Designing a nanobody against the helical face of a phage integrase domain

The surface in question is a set of helices where greasy and aromatic side chains sit among acids and bases. A binder has to cover the greasy parts with side chains of suitable size while offering each charged group a partner of opposite charge or a hydrogen bond, and it must not bury a charge with nothing to answer it. The target is the N-terminal SAM-like domain of a phage integrase from Bacillaceae; integrases of this kind splice phage DNA into a host genome. The binder is a nanobody, which meets the target through its three CDR loops. Everything below, structures and binding effects alike, is computed; none of these proteins has been made or tested.

Both chains are numbered sequentially from their first residue. Target sequence: MKRTRFLTKDEQQKLNSVDKKVHYVTDWTSAMEMFLKDCEIRGLRESTSFYYVKETRMIFRYWEEQELDISPDQLTSVHITDLILYMKNKKELSPSSINIRLRAFKTVLKWLYDNKKVPINAGDGVKRRNCSMRMR
Starting nanobody: QVQLVETGGGLVQPGGSLKLSCAASGSLFGLYDNGWYRQAPGKQRELVATMGFDGSTKSEDSVKGRFTISRDNAKNTVYLQMNSLKPEDTAVYYCNASLLPFFDLDYWGQGTQVTVSS

Here is the predicted structure of the unmutated complex.
């Protein structure tokens, strides 16, 4: 792409991101409905879909308690790290409970990213065992 | 997407009973929370009863013991059994469905009129 003479490098990089012509999902209900429809098409058990809904509802409850409004297209790894700390410190969940909930949510996030519904996989690179740091 | 259609409203005498139905289109309806709401003329819409996707139910104090919410997942239908009806129960009754409460756009039916008069 030819650089315009009136844009900084940072402005050019942001414009290039917009020019990728990807229509990201901006609300969690639509995002989850797309994911769950794919689960149904793949023939996953209804108990599996129930599990994803149950676990993701808990995460949204945590964000509601914190008065956070984080859309799927704006979600980053920092939000996931903050979520882990909230579950550990404010909800006092065990490491295994945190890992189960995080695993469920990471599966949803990866699917959304792989199917071009969100610009980044916010769960990528966030370690499953971060909760073991509770001994600090 | 979920589309909801309420039926079963009508005119009934005080002390009578009605059973409202809310038929849902679309798949995965059993994963949603459901609620019945009502709106009397000139008043705000108010919650009447809820059913969680886990099957748990709650009725509001104004209808407790008289109204019962139930669901038939095989028919994708939620019901409101209304007994011992009073004139103050006169309203348009709406069902809703919500996959993710707190942050959601809920799905709503168009409503069914219930009129309780002597």
């Amino acid at each position: 792409m030819k650089r315009t003479r009136f844009l900084t490098k940072d402005e050019q990089q942001k414009l290039n991101s917009v020019d990728k012509k990807v229509h990201y999902v901006t609300d969690w209900t639509s995002a989850m409905e797309m994911f769950l429809k794919d689960c149904e098409i793949r023939g996953l058990r209804e108990s599996t879909s129930f599990y994803y809904v149950k676990e993701t509802r808990m995460i949204f409850r945590y964000w509601e308690e914190q008065e956070l409004d984080i859309s799927p297209d704006q979600l980053t790894s920092v939000h996931i790290t903050d979520l882990i700390l909230y579950m550990k410190n404010k909800k006092e969940l065990s490491p295994s409970s945190i890992n189960i909930r995080l695993r469920a949510f990471k599966t949803v996030l990866k699917w959304l990213y792989d199917n071009k519904k969100v610009p980044i996989n916010a769960g990528d690179g966030v370690k499953r065992r971060n909760c073991s740091m509770r001994m600090r | 997407q979920v589309q909801l259609v309420e039926t079963g409203g009508g005119l009934v005498q005080p002390g009578g009973s009605l059973k409202l139905s809310c038929a849902a289109s679309g798949s995965l309806f059993g994963l949603y929370d459901n609620g019945w709401y009502r709106q009397a003329p000139g008043k705000q819409r108010e919650l009447v009863a809820t059913m969680g996707f886990d099957g748990s139910t709650k009725s509001e104090d104004s209808v407790k013991g008289r109204f019962t919410i139930s669901r038939d997942n095989a028919k994708n239908t939620v019901y409101l059994q209304m007994n011992s009806l009073k004139p103050e129960d006169t309203a348009v009754y709406y069902c809703n469905a919500s996959l993710l409460p707190f942050f959601d756009l809920d799905y709503w039916g168009q409503g069914t009129q219930v009129t309780v008069s002597s």

On the target, Trp28, Met32, Leu36, Phe50, Val53, Phe60 and Trp63 supply the greasy ground, and Glu33, Lys37, Glu40, Arg57, Arg61 and Glu64 the charge. In the starting model, the binder's CDR1 lies over Leu36, Phe50 and Val53, its CDR2 reaches Val53 and Arg57 through Phe53, and its CDR3 runs past Arg57 towards Phe60 and Trp63.

The first design carries Leu31Asp + Phe102Ile + Phe103Pro. Leu31, in CDR1, rests against the target's Leu36, Ser49, Phe50 and Val53; in CDR3, Phe102 lies on Arg61 and Glu64, and Phe103 on Phe60 and Trp63. Computed binding goes down sharply, and the model finds no dependable placement, so there are no new contacts to read. A likely contributor is Asp31, which would set a negative charge among greasy side chains, though the three substitutions cannot be separated. The starting nanobody remains the working design.

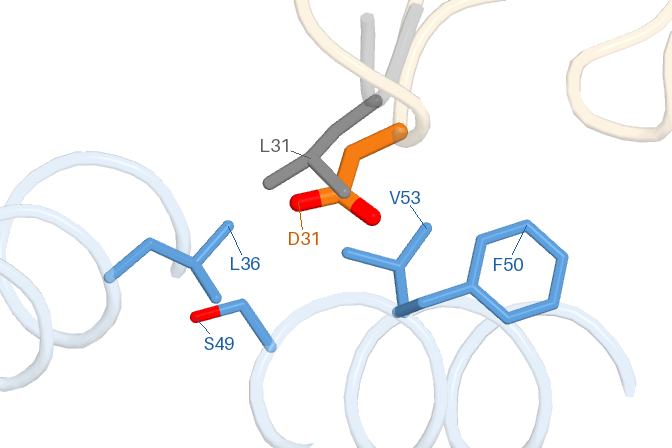
Close-up of Leu31Asp laid onto the earlier design's pose, with the old side chain gray, the new one orange and the target's Leu36, Ser49, Phe50 and Val53 blue. Dashes in these pictures mark polar contacts in a single prediction; the description keeps to bonds found in a majority of the models.

Leu31Val + Leu99Glu + Phe102Trp comes next. Leu31 and Phe102 have the contacts just described, while Leu99 in CDR3 sits against the target's Met32, Leu36 and Val53, and its backbone hydrogen-bonds to Arg57. Again computed binding goes down sharply and the placement is lost. Glu99 probably hurts, since it would put a charge where Leu99 had greasy neighbors. The working design is unchanged.

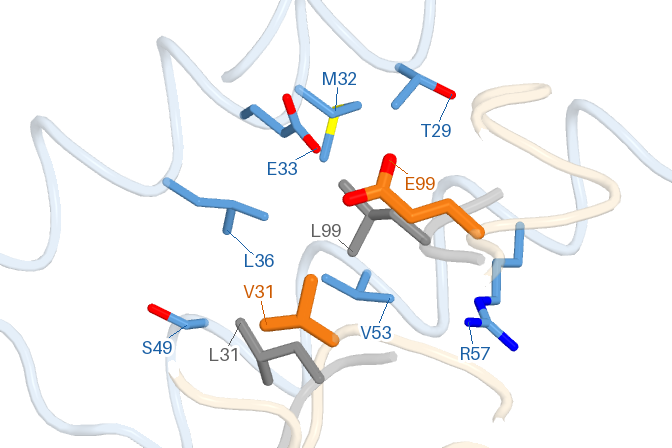
Close-up of Leu31Val and Leu99Glu laid onto the earlier design's pose, with the target's Met32, Leu36, Val53 and Arg57 among the residues drawn.

Tyr32Val + Phe53Tyr touches CDR1 and CDR2. The binder's Tyr32 hydrogen-bonds to the target's Glu33, and Phe53 covers Phe50, Val53, Lys54 and Arg57. Computed binding falls steeply, with no trustworthy pose. Valine's side chain cannot hydrogen-bond to Glu33, which may be part of the reason, but this design alone cannot say which substitution matters more. Neither is kept.

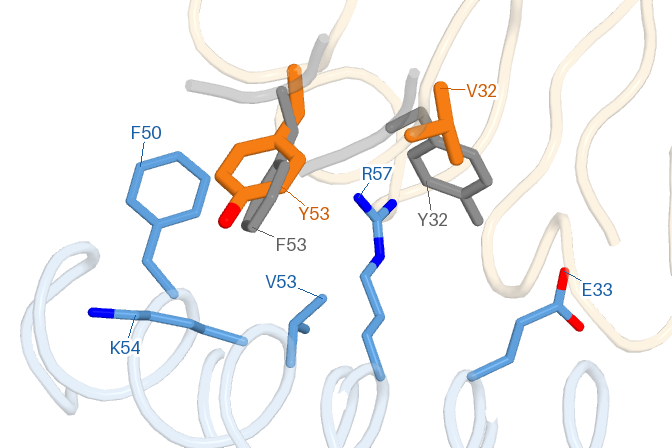
Close-up of Phe53Tyr and Tyr32Val, with the target's Glu33, Phe50, Val53, Lys54 and Arg57.

Gly30Leu + Phe53Tyr pairs the same CDR2 substitution with a different one in CDR1, where Gly30 has no steady contact with the target. Here computed binding goes up. Leu30 now rests on the target's Glu46 and Phe50, and Tyr53 keeps Phe50, Val53 and Arg57. The added greasy contact at position 30 is a plausible source of the gain. Because Phe53Tyr is tolerated here, suspicion for the previous collapse shifts towards Tyr32Val. Leu30 and Tyr53 both carry forward into the new working design.

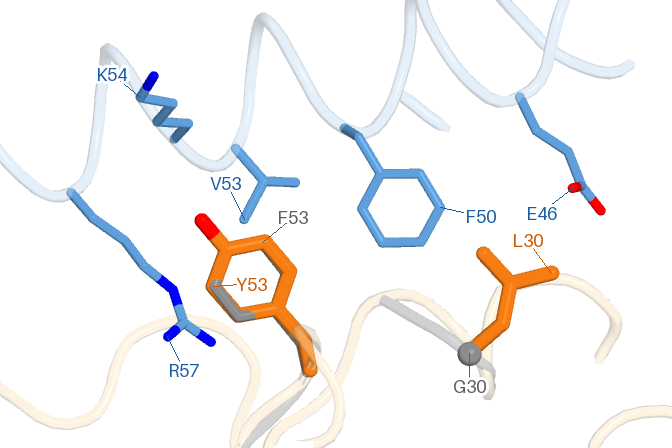
Close-up of Phe53Tyr and Gly30Leu, the old binder laid onto the new pose, with the target's Glu46, Phe50, Val53, Lys54 and Arg57.

Ser98Tyr + Asp106Glu changes two CDR3 positions. Ser98 hydrogen-bonds to the target's Arg57 through its backbone, and Asp106 has no steady contact. Computed binding drops a long way and the pose dissolves. Tyrosine is far bulkier than serine and may not fit so close to the target, but with no reliable model that stays a guess. The working design stands.

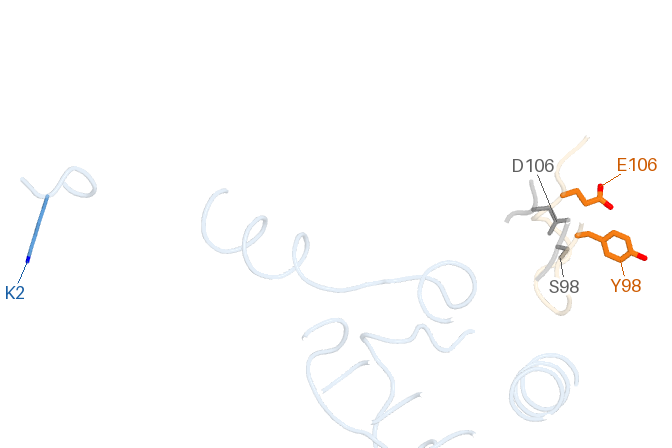
Close-up of Ser98Tyr and Asp106Glu, with the target's Lys2.

In Asp33Glu + Tyr107Phe, the binder's Asp33 forms a salt bridge with the target's Arg57, and Tyr107 both hydrogen-bonds to and lies against the target's Glu33. Computed binding goes down sharply, this time with a readable pose. The new Glu33 on the binder keeps the salt bridge, while Phe107 loses touch with the target's Glu33 and leans on Thr29 instead. The lost hydrogen bond, which phenylalanine cannot make, is the clearest deficit, though it may not account for the whole drop. Both substitutions are dropped.

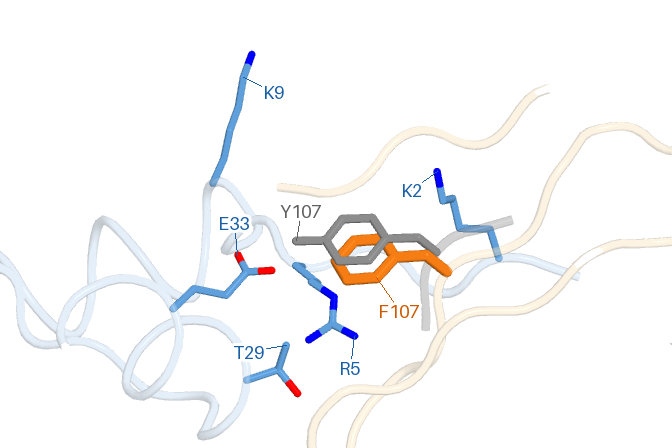
Close-up of Tyr107Phe, with the target's Thr29 and Glu33 among the residues drawn.

Asn96Ile + Phe102Glu follows. Asn96 does not touch the target; Phe102 in the working design lies on Phe60, Arg61 and Glu64. Computed binding falls steeply. Ile96 still makes no contact, and Glu102 only grazes the target's Glu64, an acid facing an acid, with the aromatic contacts gone. That fits a loss, but a share belonging to Asn96Ile cannot be excluded. Nothing is carried forward.

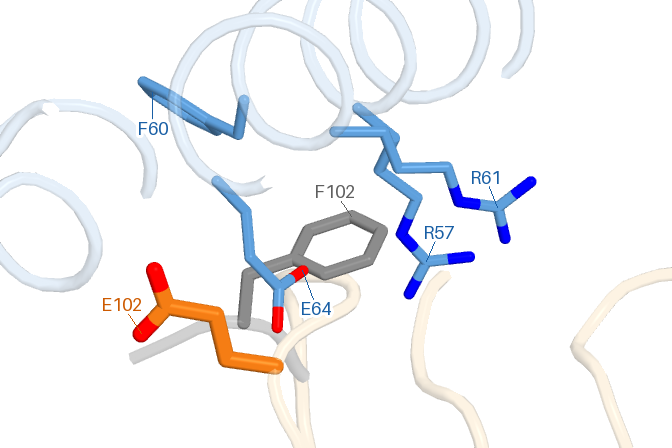
Close-up of Phe102Glu, with the target's Arg57, Phe60, Arg61 and Glu64.

Leu30Val + Pro101Ala trims two side chains: Leu30, on the target's Glu46 and Phe50, and Pro101, on Arg57. Computed binding is essentially level. Val30 is left with only slight contact, Ala101 still covers Arg57, and the whole pose shifts, with Tyr107 reaching Thr29 while Leu31 and Tyr53 come away from the target's Val53. The gains and losses may simply offset each other. The working design keeps Leu30 and Pro101.

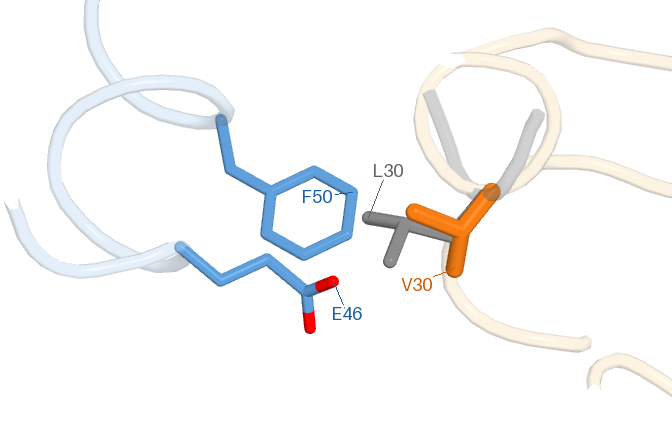
Close-up of Leu30Val, with the target's Glu46 and Phe50.

Leu31Tyr + Leu105Arg replaces two leucines, one over Leu36, Ser49, Phe50 and Val53, the other in CDR3 beside the target's Asp27. Computed binding goes up. Tyr31 stays on Ser49, Phe50 and Val53, and its backbone gains a hydrogen bond to Arg57; Arg105 hydrogen-bonds to Ser30. A positive side chain probably suits the neighborhood of Asp27 better than a greasy one, but the two substitutions arrive together and the credit cannot be divided. Tyr31 and Arg105 join the working design. Asp104 now lies close to the target's Asp27, two like charges together.

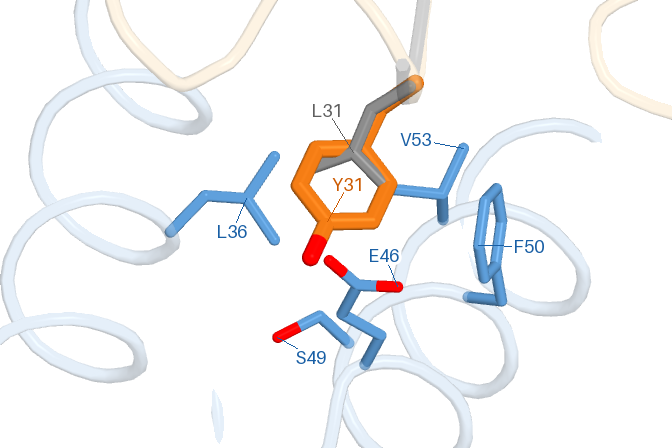
Close-up of Leu31Tyr, with the target's Leu36, Glu46, Ser49, Phe50 and Val53.

Tyr32Asn + Tyr53Asp + Arg105His alters the partners of the target's Glu33 (Tyr32), of Phe50, Val53 and Arg57 (Tyr53), and of Ser30 (Arg105). Computed binding goes down sharply, without a usable placement. Asparagine can hydrogen-bond but is much smaller than tyrosine, which may leave the target's Glu33 poorly covered; the other two changes could contribute as well. The working design is retained.

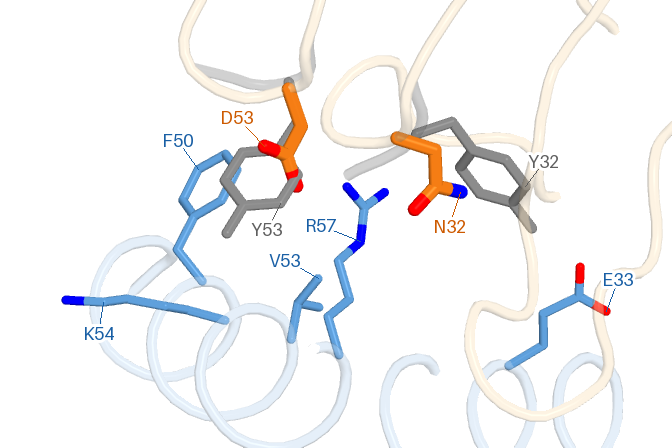
Close-up of Tyr53Asp and Tyr32Asn laid onto the earlier design's pose, with the target's Glu33, Phe50, Val53, Lys54 and Arg57.

Leu28Ala + Asp33Tyr stays within CDR1. Leu28 lies on the target's Glu33 and Leu36, and the binder's Asp33 holds its salt bridge with Arg57. The result is a steep fall in computed binding. Ala28 keeps only Leu36, Tyr33 touches Arg57 without a charge to pair with it, and neighboring Ser27 loses its hydrogen bonds to Lys37 and Glu40. The missing salt bridge is a reasonable suspect. Neither substitution is retained.

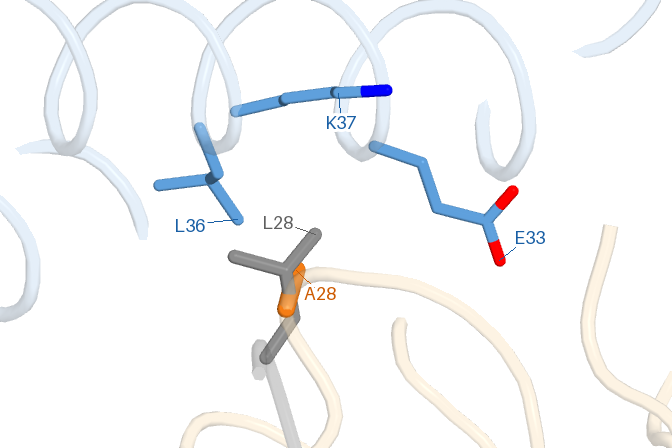
Close-up of Leu28Ala, with the target's Glu33, Leu36 and Lys37.

Tyr53Ser + Pro101Gly + Phe102Glu removes Tyr53 from Phe50, Val53 and Arg57, Pro101 from Arg57, and Phe102, which in the working design has only a faint contact with Glu64. Computed binding hardly moves. Ser53 hydrogen-bonds to Arg57 and Gly101 touches nothing steadily. Glu102 hydrogen-bonds to Thr29 and lies on Phe60, but also sits near the like charge of Asp27. New polar contacts seem to make up for lost surface. The working design does not change.

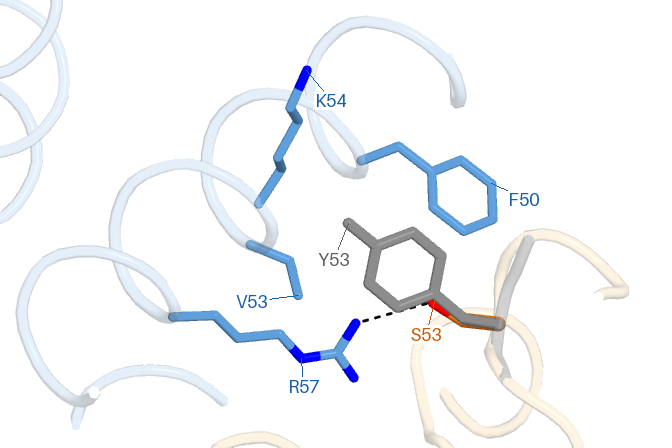
Close-up of Tyr53Ser, with the target's Phe50, Val53, Lys54 and Arg57.

Tyr32Asn + Tyr53Val + Phe103Leu alters the hydrogen bond to the target's Glu33, the cover over Phe50, Val53 and Arg57, and Phe103, which by now spans Trp28, Phe60, Trp63 and Glu64. Computed binding goes down sharply and no dependable pose emerges. All three new side chains are smaller and none is aromatic, so lost contact area is a fair inference, with no way to apportion it. The working design continues as before.

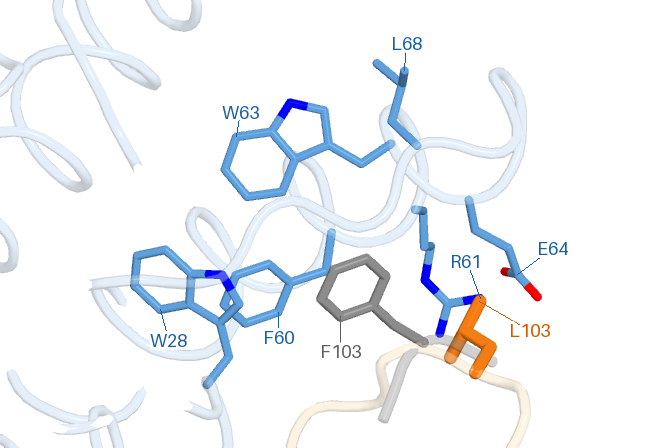
Close-up of Phe103Leu, with the target's Trp28, Phe60, Arg61, Trp63, Glu64 and Leu68.

Tyr31Val + Phe103Val trims two aromatics, Tyr31 on Ser49, Phe50 and Val53 and Phe103 on Trp28, Phe60, Trp63 and Glu64. Computed binding goes down, plainly but without a collapse. Val31 holds the same three neighbors but loses the backbone hydrogen bond to Arg57, and Val103 no longer reaches Trp63 or Glu64. Valine is probably too small to cover what phenylalanine did at 103. Both aromatics stay in the working design.

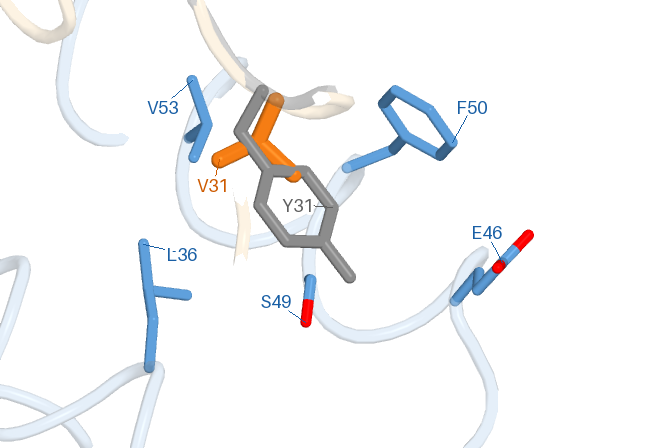
Close-up of Tyr31Val, with the target's Leu36, Glu46, Ser49, Phe50 and Val53.

Tyr53Ser + Phe102Leu + Asp104Tyr brings Ser53 back in new company. Tyr53 covers Phe50, Val53 and Arg57, Phe102 scarcely meets Glu64, and Asp104 hydrogen-bonds to Trp28 and Thr29 while crowding the like charge of Asp27. Computed binding goes up. Ser53 hydrogen-bonds to Arg57, Leu102 does so to Glu64 through its backbone, and Tyr104 lies on Trp28 and Phe60. Removing the clash of acids and adding an aromatic beside aromatics is a sensible explanation, though not an isolated one. All three substitutions enter the working design.

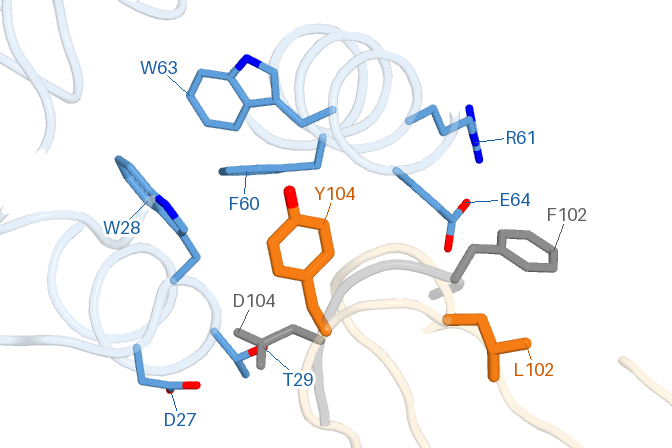
Close-up of Asp104Tyr and Phe102Leu, with the target's Asp27, Trp28, Thr29, Phe60 and Glu64 among the residues drawn.

Leu28Tyr + Leu30Ile returns to CDR1, where Leu28 rests on the target's Glu33 and Leu36, and Leu30 on Glu46 and Phe50. Computed binding goes down. Tyr28 adds Lys37 and a hydrogen bond to Glu40, but Ser27 loses its hydrogen bonds to those same two residues, Ile30 keeps only Phe50, and the backbone of Ser98 lets go of Arg57. The new contacts appear to replace existing ones without adding to them. Both leucines stay.

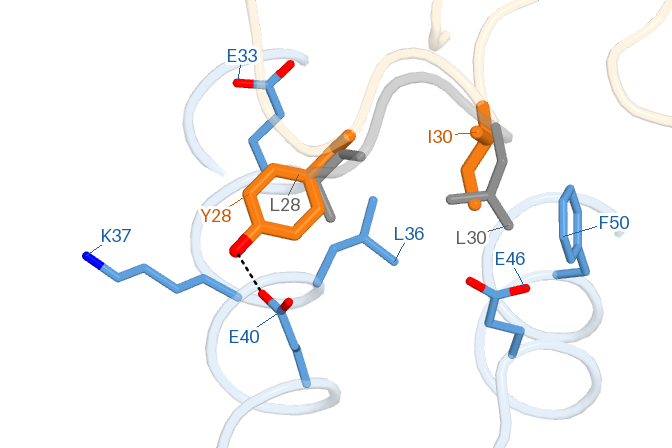
Close-up of Leu28Tyr and Leu30Ile, with the target's Glu33, Leu36, Lys37, Glu40, Glu46 and Phe50.

The best design of the run is therefore the one that carries Gly30Leu, Leu31Tyr, Phe53Ser, Phe102Leu, Asp104Tyr and Leu105Arg, and its computed binding is far above that of the starting nanobody. In its model, Arg105 also forms a salt bridge with the target's Asp27.

Final nanobody: QVQLVETGGGLVQPGGSLKLSCAASGSLFLYYDNGWYRQAPGKQRELVATMGSDGSTKSEDSVKGRFTISRDNAKNTVYLQMNSLKPEDTAVYYCNASLLPLFYRDYWGQGTQVTVSS

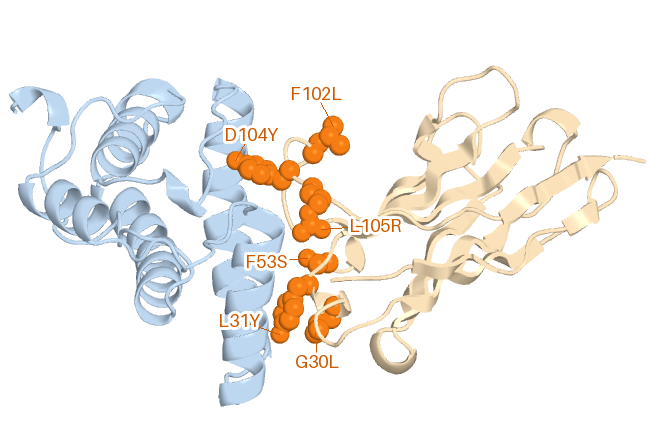
The whole final complex, target pale blue and binder pale orange, with the side chains that differ from the start as orange spheres.

Taken together, the predictions favor a binder that matches this surface patch by patch. Over Leu36, Phe50 and Val53, they favor leucine at 28 and 30 and a large greasy or aromatic residue at 31; valine at 30 costs little in the one design that has it. Leu99 belongs to the same greasy ground, and the one acid placed there coincides with a collapse. Near Trp28, Phe60 and Glu64, phenylalanine at 103 is favored, since every smaller replacement appears in a design that loses, and tyrosine at 104 looks better than an acid.

The charged residues want specific partners. The binder's Asp33 answers Arg57, and Tyr32 and Tyr107 answer the target's Glu33; every design that alters any of these three falls sharply, though always with another substitution present. Arginine at 105 suits Asp27. Position 53 accepts phenylalanine, tyrosine or serine, while aspartate and valine appear there only in designs that collapse. Position 101 is forgiving, and 102 depends on its surroundings, with leucine in the best design. What to avoid is an acid near Asp27 or Glu64 without compensating contacts, a charge set into the greasy patch, and the loss of a side chain that pairs with Arg57 or Glu33. Since nearly all of these substitutions were tried in company, each is best treated as a preference to test singly.